# Edits to a nanobody directed at a Streptomyces DUF4192 family protein

The target is a DUF4192 family protein from Streptomyces, possibly a single domain of it.

Target sequence: MVSSEIILGLQDPQTRDAALSTGEGDDLPYERQLWGNLARRCVPPHTDKAPPLLTLLGWAAWRQGDTTTASHAFTDALDIYPGYTLAGLLLGEIRTECDPASILEVFRDEAARFTASRADLDTL

Starting nanobody (VHH) sequence, numbered sequentially along the chain: QVQLQESGGGLVQAGGSLRLSCAASGNISKSLSMGWYRQAPGKEREFVAAIYSRGYTNYADSVKGRFTISRDNAKNTVYLQMNSLKPEDTAVYYCASNFNRYWGQGTQVTVSS

Predicted structure:
Amino acid sequence: MVSSEIILGLQDPQTRDAALSTGEGDDLPYERQLWGNLARRCVPPHTDKAPPLLTLLGWAAWRQGDTTTASHAFTDALDIYPGYTLAGLLLGEIRTECDPASILEVFRDEAARFTASRADLDTL
Amino acid sequence: QVQLQESGGGLVQAGGSLRLSCAASGNISKSLSMGWYRQAPGKEREFVAAIYSRGYTNYADSVKGRFTISRDNAKNTVYLQMNSLKPEDTAVYYCASNFNRYWGQGTQVTVSS
């Protein structure tokens, strides 16, 4: 899949939200590099495509304990689009010194619940 | 799964006040932040206010100083106190939780001039 297809796919909230729930500790440096590289490709006139990538970058950085990079990435997303709600919510929680593991649990519980619900439908 | 129920909407004259409530039920032990959004006819839904873990709050510039978000954890309810209302505040107001994964049905607020 080429870079432009990944960037465009992440404009879809469901695709972006799936990316929030993935990755374990050893995957996070790769994810930071991927999202950072893709965000840098969002140059004019496509700057408005960057907020999901910046948000994923910041989320991966936060999970590694790098709250400085995380806060900058979320702020950059909001500077591009002040209405990018996910970045705003994450920036608010990082300011409260919330443990990102609690947030990851929310994202993963929803993904697991959706998968279980779909399996039930398939067996009817 | 979380169910959200808004209440407190209505018609009010400019300069008046309303208090919206959002009662949460279901599996709420994992909810961290809750927020209010609004949508006027022909416009995109926009952020109004959020309350985060440990009580930090944030507001849209257009409502800062007039609106106050608060939470009553004993009642699992989030409130939006809206003072000095303007006709521009007319919208359907929605409550959201779990990073906007759950939404209420909305409550209409109409501010007459």
């Amino acid at each position: 899949m080429v870079s432009s297809e990944i960037i465009l796919g992440l404009q879809d909230p469901q695709t972006r939200d799936a990316a929030l729930s993935t990755g374990e500790g050893d995957d996070l440096p790769y994810e930071r590099q991927l999202w950072g590289n893709l965000a840098r490709r969002c140059v004019p006139p496509h700057t408005d495509k960057a907020p999901p990538l910046l948000t994923l970058l910041g989320w991966a950085a936060w999970r590694q304990g790098d709250t400085t990079t995380a806060s900058h990435a979320f702020t950059d997303a909001l500077d591009i689009y002040p209405g990018y709600t996910l970045a705003g919510l994450l920036l608010g929680e990082i300011r409260t010194e919330c443990d990102p593991a609690s947030i990851l649990e929310v994202f993963r519980d929803e993904a697991a619940r959706f998968t279980a619900s779909r399996a039930d439908l398939d067996t009817l | 799964q979380v169910q959200l129920q808004e209440s407190g909407g209505g018609l009010v004259q400019a300069g008046g006040s309303l208090r919206l409530s959002c009662a949460a039920s279901g599996n709420i032990s994992k909810s961290l932040s809750m927020g209010w959004y609004r949508q006027a006819p022909g416009k995109e839904r926009e952020f109004v206010a959020a309350i985060y873990s440990r009580g930090y709050t944030n507001y849209a510039d257009s409502v800062k100083g007039r609106f106050t978000i608060s939470r009553d954890n004993a009642k699992n309810t989030v409130y939006l106190q809206m003072n000095s209302l303007k006709p521009e505040d007319t919208a359907v107001y929605y409550c959201a939780s779990n990073f906007n994964r759950y939404w209420g049905q909305g409550t209409q607020v109409t501010v007459s001039s």

All structures and binding outcomes described here are computational predictions, and none comes from an assay.

Round 1. F99W+Y102L ranks far lower than the parent, which is the starting design. In the parent's CDR3, Phe99 packs against Leu89, Leu90, Glu93, Ile103 and Phe107 on the target's helices, while Tyr102 hydrogen-bonds to target Glu110 and Arg113. The variant cannot be placed on the target with confidence. Tryptophan may be too large for this mostly hydrophobic site, and leucine has no hydroxyl for hydrogen bonding, but the two effects cannot be separated. Neither edit is kept.

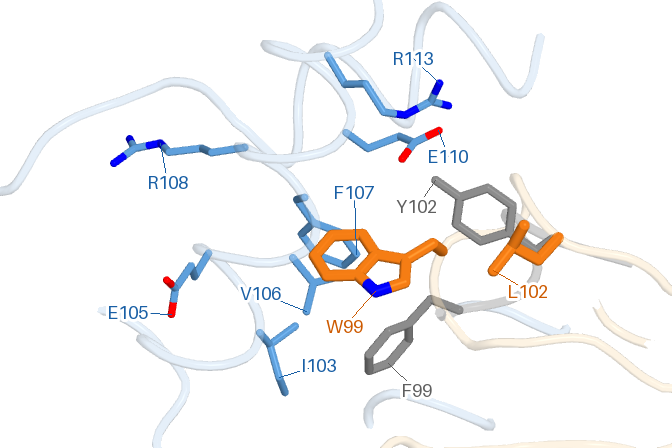
F99W+Y102L laid onto the parent's pose near target Ile103, Phe107, Glu110 and Arg113, with old side chains in gray, new ones in orange and target residues in blue. The close-ups each come from a single predicted structure, whose polar contacts are dashed; the text counts only contacts that most of the models share.

Round 2. Y52W gives a plain predicted loss and is dropped. Tyr52, in CDR2, lies against target Leu89, Gly92 and Glu93, where the glycine leaves room for a flat ring to approach the helix. No reliable pose emerges with tryptophan. Its larger ring may be hard to accommodate among the neighboring residues of this parent.

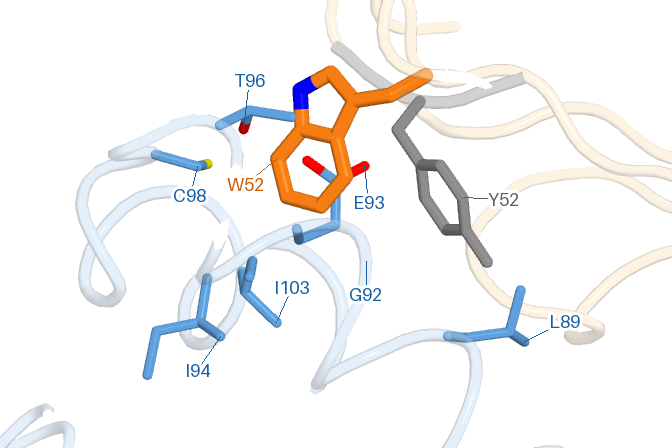
Y52W laid onto the parent's pose, with target Leu89, Gly92 and Glu93.

Round 3. L32G is inferior by the score, and the parent stays. Leu32, in CDR1, makes a hydrophobic contact with target Val106, and the glycine variant has no dependable placement. Removing the side chain probably leaves a gap at the interface and may also loosen the loop.

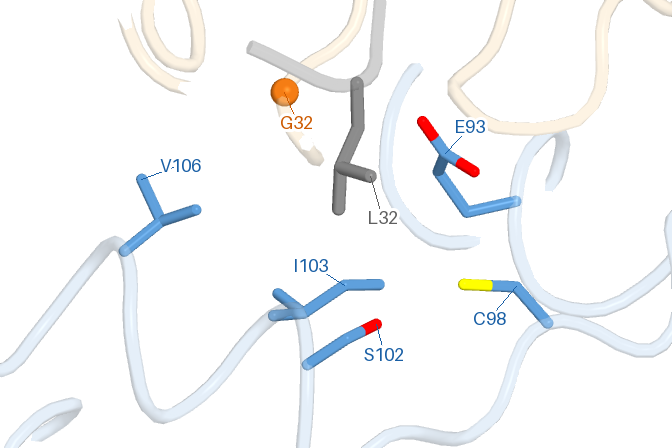
L32G with target Ser102, Ile103 and Val106.

Round 4. Y56Q ranks about level with the parent and is not adopted. Tyr56, in CDR2, hydrogen-bonds to target Arg95 and packs against both Arg95 and Thr96. Glutamine retains only the Thr96 contact, which suggests that the interaction with Arg95 contributes little in this design.

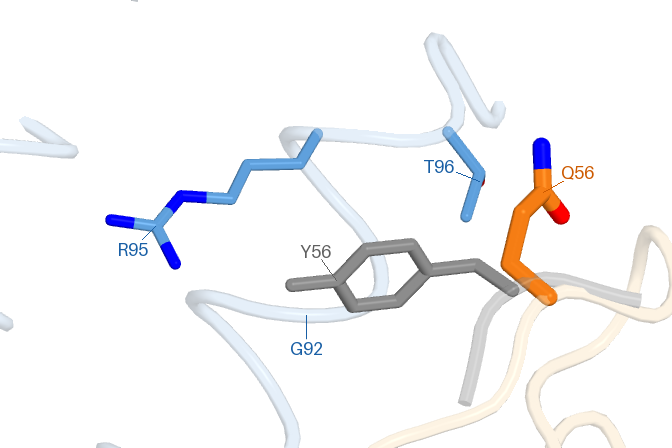
Y56Q with target Gly92, Arg95 and Thr96.

Round 5. N98G leaves the prediction essentially unchanged. Asn98, in CDR3, rests against target Val106, which glycine only grazes. A polar amide is a modest partner for a hydrophobic side chain, so there may be little to lose by removing it. The parent keeps Asn98.

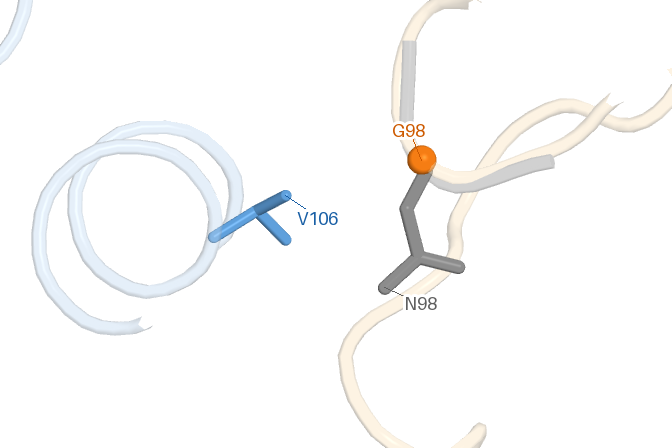
N98G beside target Val106.

Round 6. L32K is neither superior nor inferior by the score, so Leu32 remains. Lysine gives up the contact with target Val106 and lies along Glu93, Cys98 and Ser102 instead. Together with the glycine result, this suggests that position 32 needs a side chain to occupy the space, although it can be a polar one.

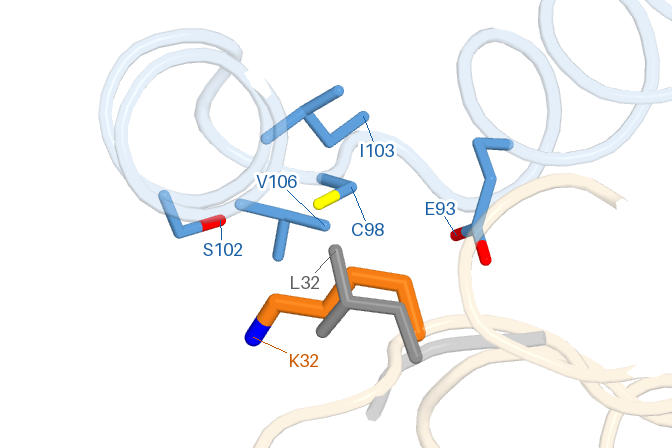
L32K with target Glu93, Cys98, Ser102 and Val106.

Round 7. Y52H brings a large predicted loss and is discarded. The packing of Tyr52 on target Leu89, Gly92 and Glu93 gives way to an uncertain pose. Histidine is smaller and more polar, and probably covers this stretch of helix poorly. In this parent, tyrosine outranks both a smaller and a larger ring.

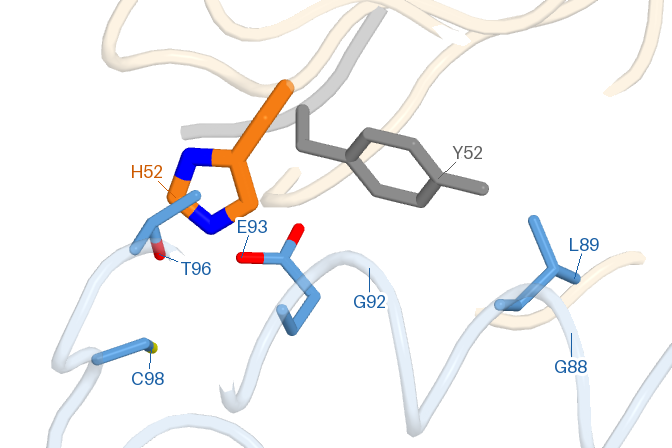
Y52H laid onto the parent's pose, with target Gly88, Leu89, Gly92 and Glu93.

Round 8. F99D ranks far below the parent and is not kept. The modelled complex becomes unreliable once the phenyl ring is gone. Aspartate would put a negative charge among target Leu89, Leu90, Ile103 and Phe107, and close to the like charge of Glu93. Because this edit is made alone, it points directly to Phe99 as a likely anchor.

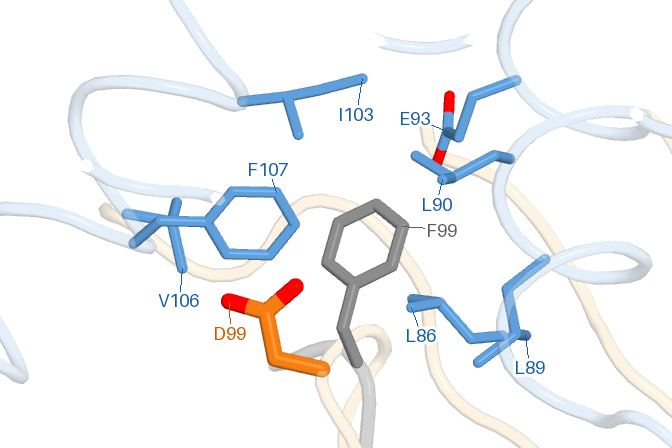
F99D laid onto the parent's pose, with target Leu89, Leu90, Glu93, Ile103 and Phe107.

Round 9. N100L ranks far higher and becomes the new parent. Asn100, in CDR3, makes only glancing contact with target Thr85 and Leu89, whereas leucine packs against both and also reaches Leu124. Replacing an amide with a hydrocarbon of similar shape plausibly extends the hydrophobic contact that begins at Phe99. Elsewhere, the binder's framework residues Arg45 and Trp103 come to rest on target Leu124. Target Glu93 gains a hydrogen bond from binder Ser33 and loses those from binder Ser53.

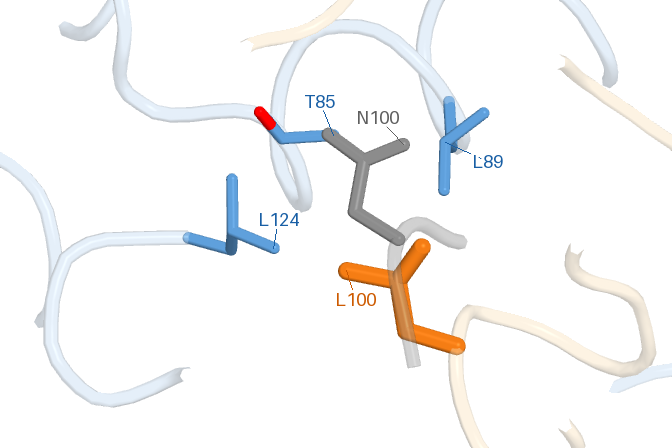
N100L with target Thr85, Leu89 and Leu124.

Round 10. S53D+F99H is far inferior by the score, and both edits are dropped. In the parent, Ser53 of CDR2 hydrogen-bonds to target Thr96, and Phe99 fills its hydrophobic site. The variant has no credible pose. Aspartate could be repelled by target Glu93 and Glu97, and histidine may be too polar to replace the phenyl ring. Either or both could be responsible.

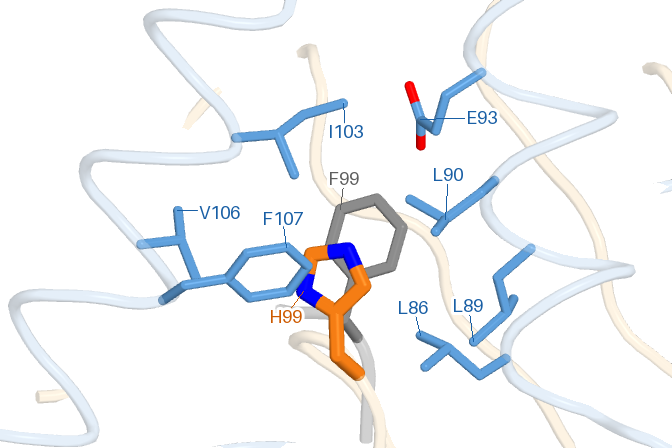
The F99H edit with target Leu86, Leu89, Leu90, Ile103 and Phe107.

Round 11. S53K yields a plain predicted gain and is carried forward. Where serine hydrogen-bonds to target Thr96, lysine packs against that residue and extends to the backbone of Glu97, in the adjoining loop, to form a hydrogen bond. Its length and positive charge appear to suit this acidic region, although no salt bridge to Lys53 is modelled. Binder Leu32 also recovers its contact with target Val106.

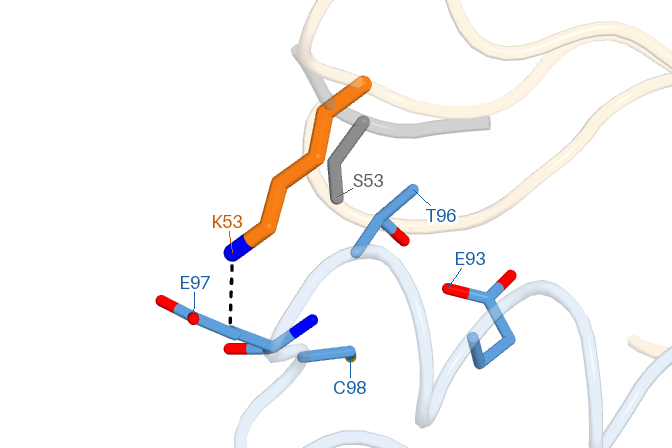
S53K with target Glu93, Thr96, Glu97 and Cys98.

Round 12. F99Q+Y102M falls far lower in the ranking, leaving the parent in place. Phe99 occupies its usual site, and Tyr102 by now packs on target Ala112. With both rings replaced, the binder's position is uncertain. A polar glutamine among hydrophobic target residues is a likely cause, in line with F99D, but the methionine's share is unknown.

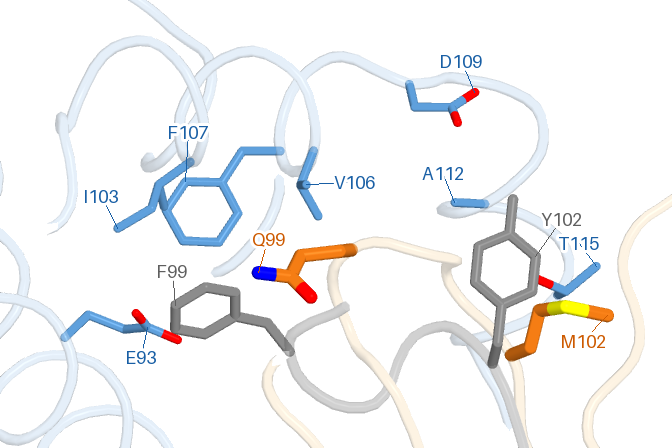
F99Q+Y102M laid onto the parent's pose, with target Ile103, Val106, Phe107 and Ala112.

Round 13. K53S+R54T produces a large predicted loss and is not retained. These CDR2 neighbors both engage target Glu97 in the parent, Lys53 through a hydrogen bond to its backbone and Arg54 through packing and a salt bridge. The variant lacks both positive charges and has no well-defined pose. Earlier parents are placed on the target with Ser53, so the loss of Arg54 probably contributes, though this round does not isolate it.

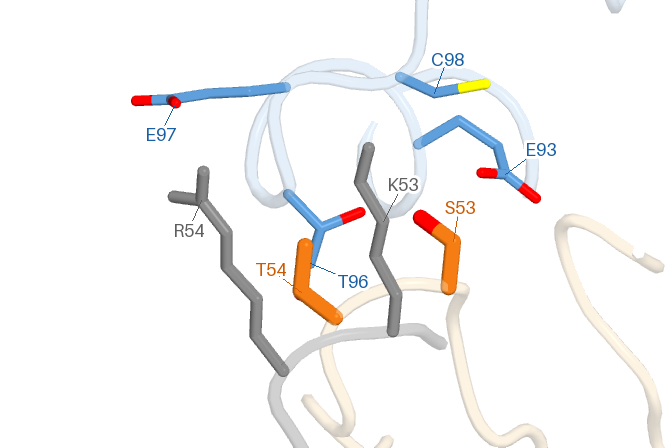
K53S+R54T laid onto the parent's pose, with target Thr96, Glu97 and Cys98.

Round 14. L32H+Y52W is superior by the score, and the pair enters the parent. His32 trades the leucine's contact with target Val106 for packing on Ser102 and Ile103 and a hydrogen bond to Ser102. Trp52 covers Leu89, Gly92, Glu93 and Thr96 as the tyrosine does, but its hydrogen bond goes to the target backbone at Leu89 instead of Gly88. Binder Phe99 adds packing on Val106, and binder Arg101 on Asp17. The Ser33 side-chain hydrogen bond to target Glu93 and the Lys53 bond to Glu97 are lost. Since Y52W alone ranks lower in round 2, tryptophan seems to depend on its setting, whether that means His32 or the edits adopted in between. Neither edit can be credited separately.

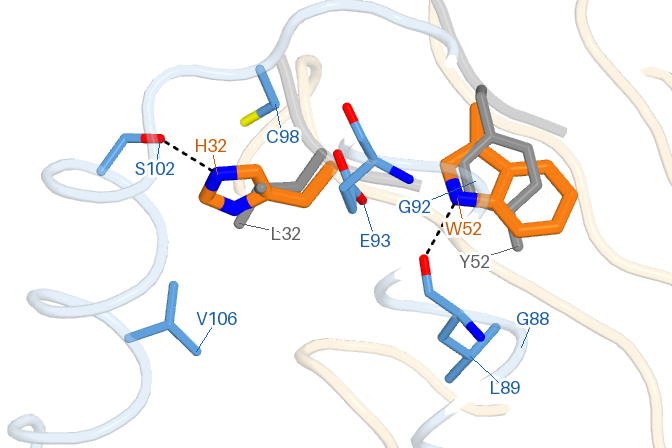
L32H+Y52W with target Gly88, Leu89, Gly92, Glu93, Ser102 and Val106.

Round 15. K53W ranks much lower, so lysine stays. In this parent, Lys53 lies against target Thr96 and Cys98, where the helix passes into a loop. The tryptophan variant cannot be positioned reliably. A bulky, rigid ring may not fit a site that accepts small serine or flexible lysine, and it also removes a positive charge near the target's glutamates.

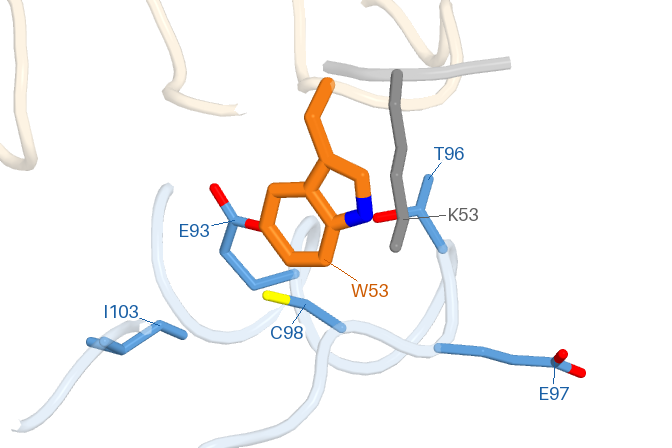
K53W laid onto the parent's pose, with target Thr96, Glu97 and Cys98.

Round 16. R54S results in a plain predicted loss and is set aside. Arg54 packs against target Glu97 and forms a salt bridge with it, while the short serine touches only Thr96. Other contacts go too: the backbone hydrogen bond from binder Ser33 to target Glu93, and the packing of binder Lys53 on Thr96 and binder Arg101 on Asp17. The charge pair may therefore help hold the wider interface in position.

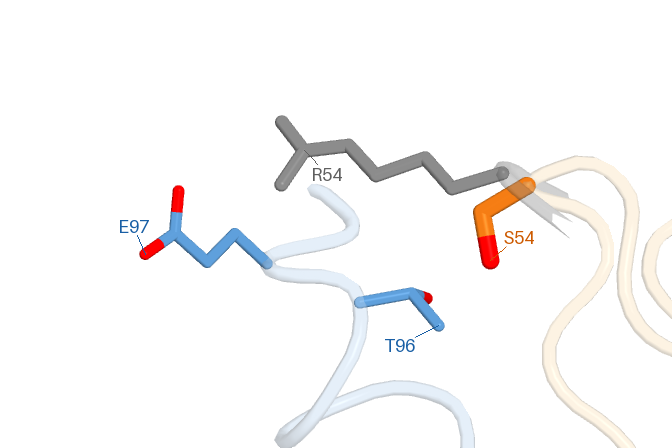
R54S with target Thr96 and Glu97.

Round 17. L100V is markedly inferior by the score and is not adopted. Leu100 packs on target Thr85 and Leu89, but the valine variant has no trustworthy pose. Hydrophobicity alone appears insufficient, since even the original asparagine supports a modelled complex. Valine is shorter than either and branches next to the backbone, so it may fall short of the target or distort CDR3.

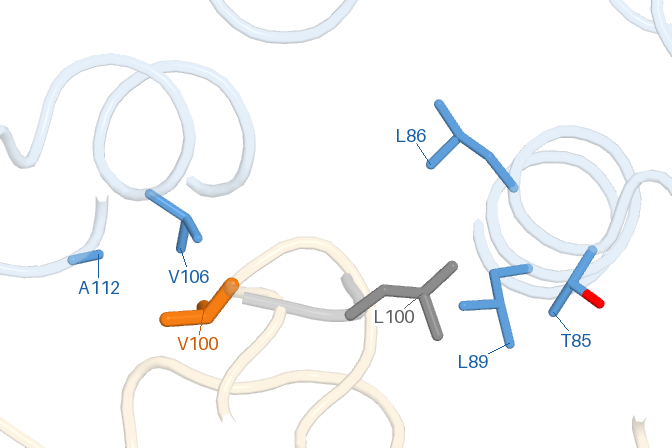
L100V laid onto the parent's pose, with target Thr85, Leu86 and Leu89.

The best design overall is the one from round 14, which carries L32H+Y52W+S53K+N100L. It ranks far higher than the starting design, and its interface is predicted with confidence.

Final sequence: QVQLQESGGGLVQAGGSLRLSCAASGNISKSHSMGWYRQAPGKEREFVAAIWKRGYTNYADSVKGRFTISRDNAKNTVYLQMNSLKPEDTAVYYCASNFLRYWGQGTQVTVSS

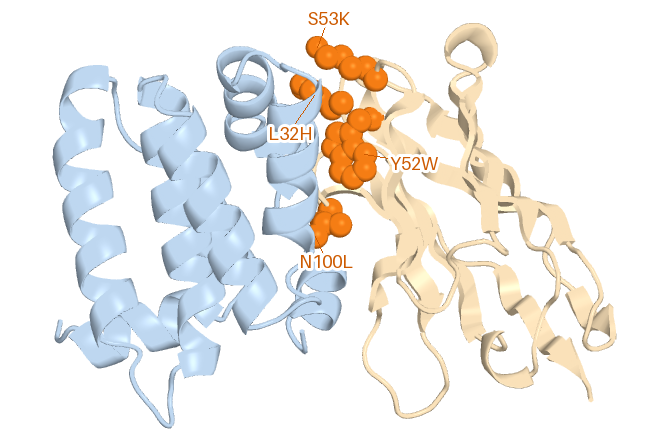
The whole final complex, with the target in pale blue, the binder in pale orange and the side chains that differ from the start as orange spheres.

For this target, the predictions favor an interface built around CDR3 positions 99 and 100. Phe99 sits among the target's Leu86, Leu89, Leu90, Ile103, Val106 and Phe107, and every variant that replaces it ranks far lower, although only aspartate is tried alone. Position 100 does best with leucine, which has the reach and hydrophobic surface to cover target Thr85 and Leu89.

In CDR2, the predictions favor a large aromatic ring at position 52 against the helix around target Gly92: tyrosine in the starting design, or tryptophan in the later setting with His32. Long, positively charged side chains are preferred at 53 and 54, where Lys53 packs on target Thr96 and Cys98 and Arg54 pairs with Glu97. Position 32 in CDR1 appears to need a substantial side chain, with some freedom in its polarity. Positions 56 and 98 each tolerate the one edit tried. Binder Arg101 forms a salt bridge with target Asp17, and framework Tyr37, Arg45 and Trp103 add packing, but none of these is tested. Tyr102 is changed only together with Phe99, so its importance remains open.

The predictions argue against a charged or polar residue at 99, valine at 100, glycine at 32, histidine at 52, a bulky ring at 53, and a short, neutral side chain at 54.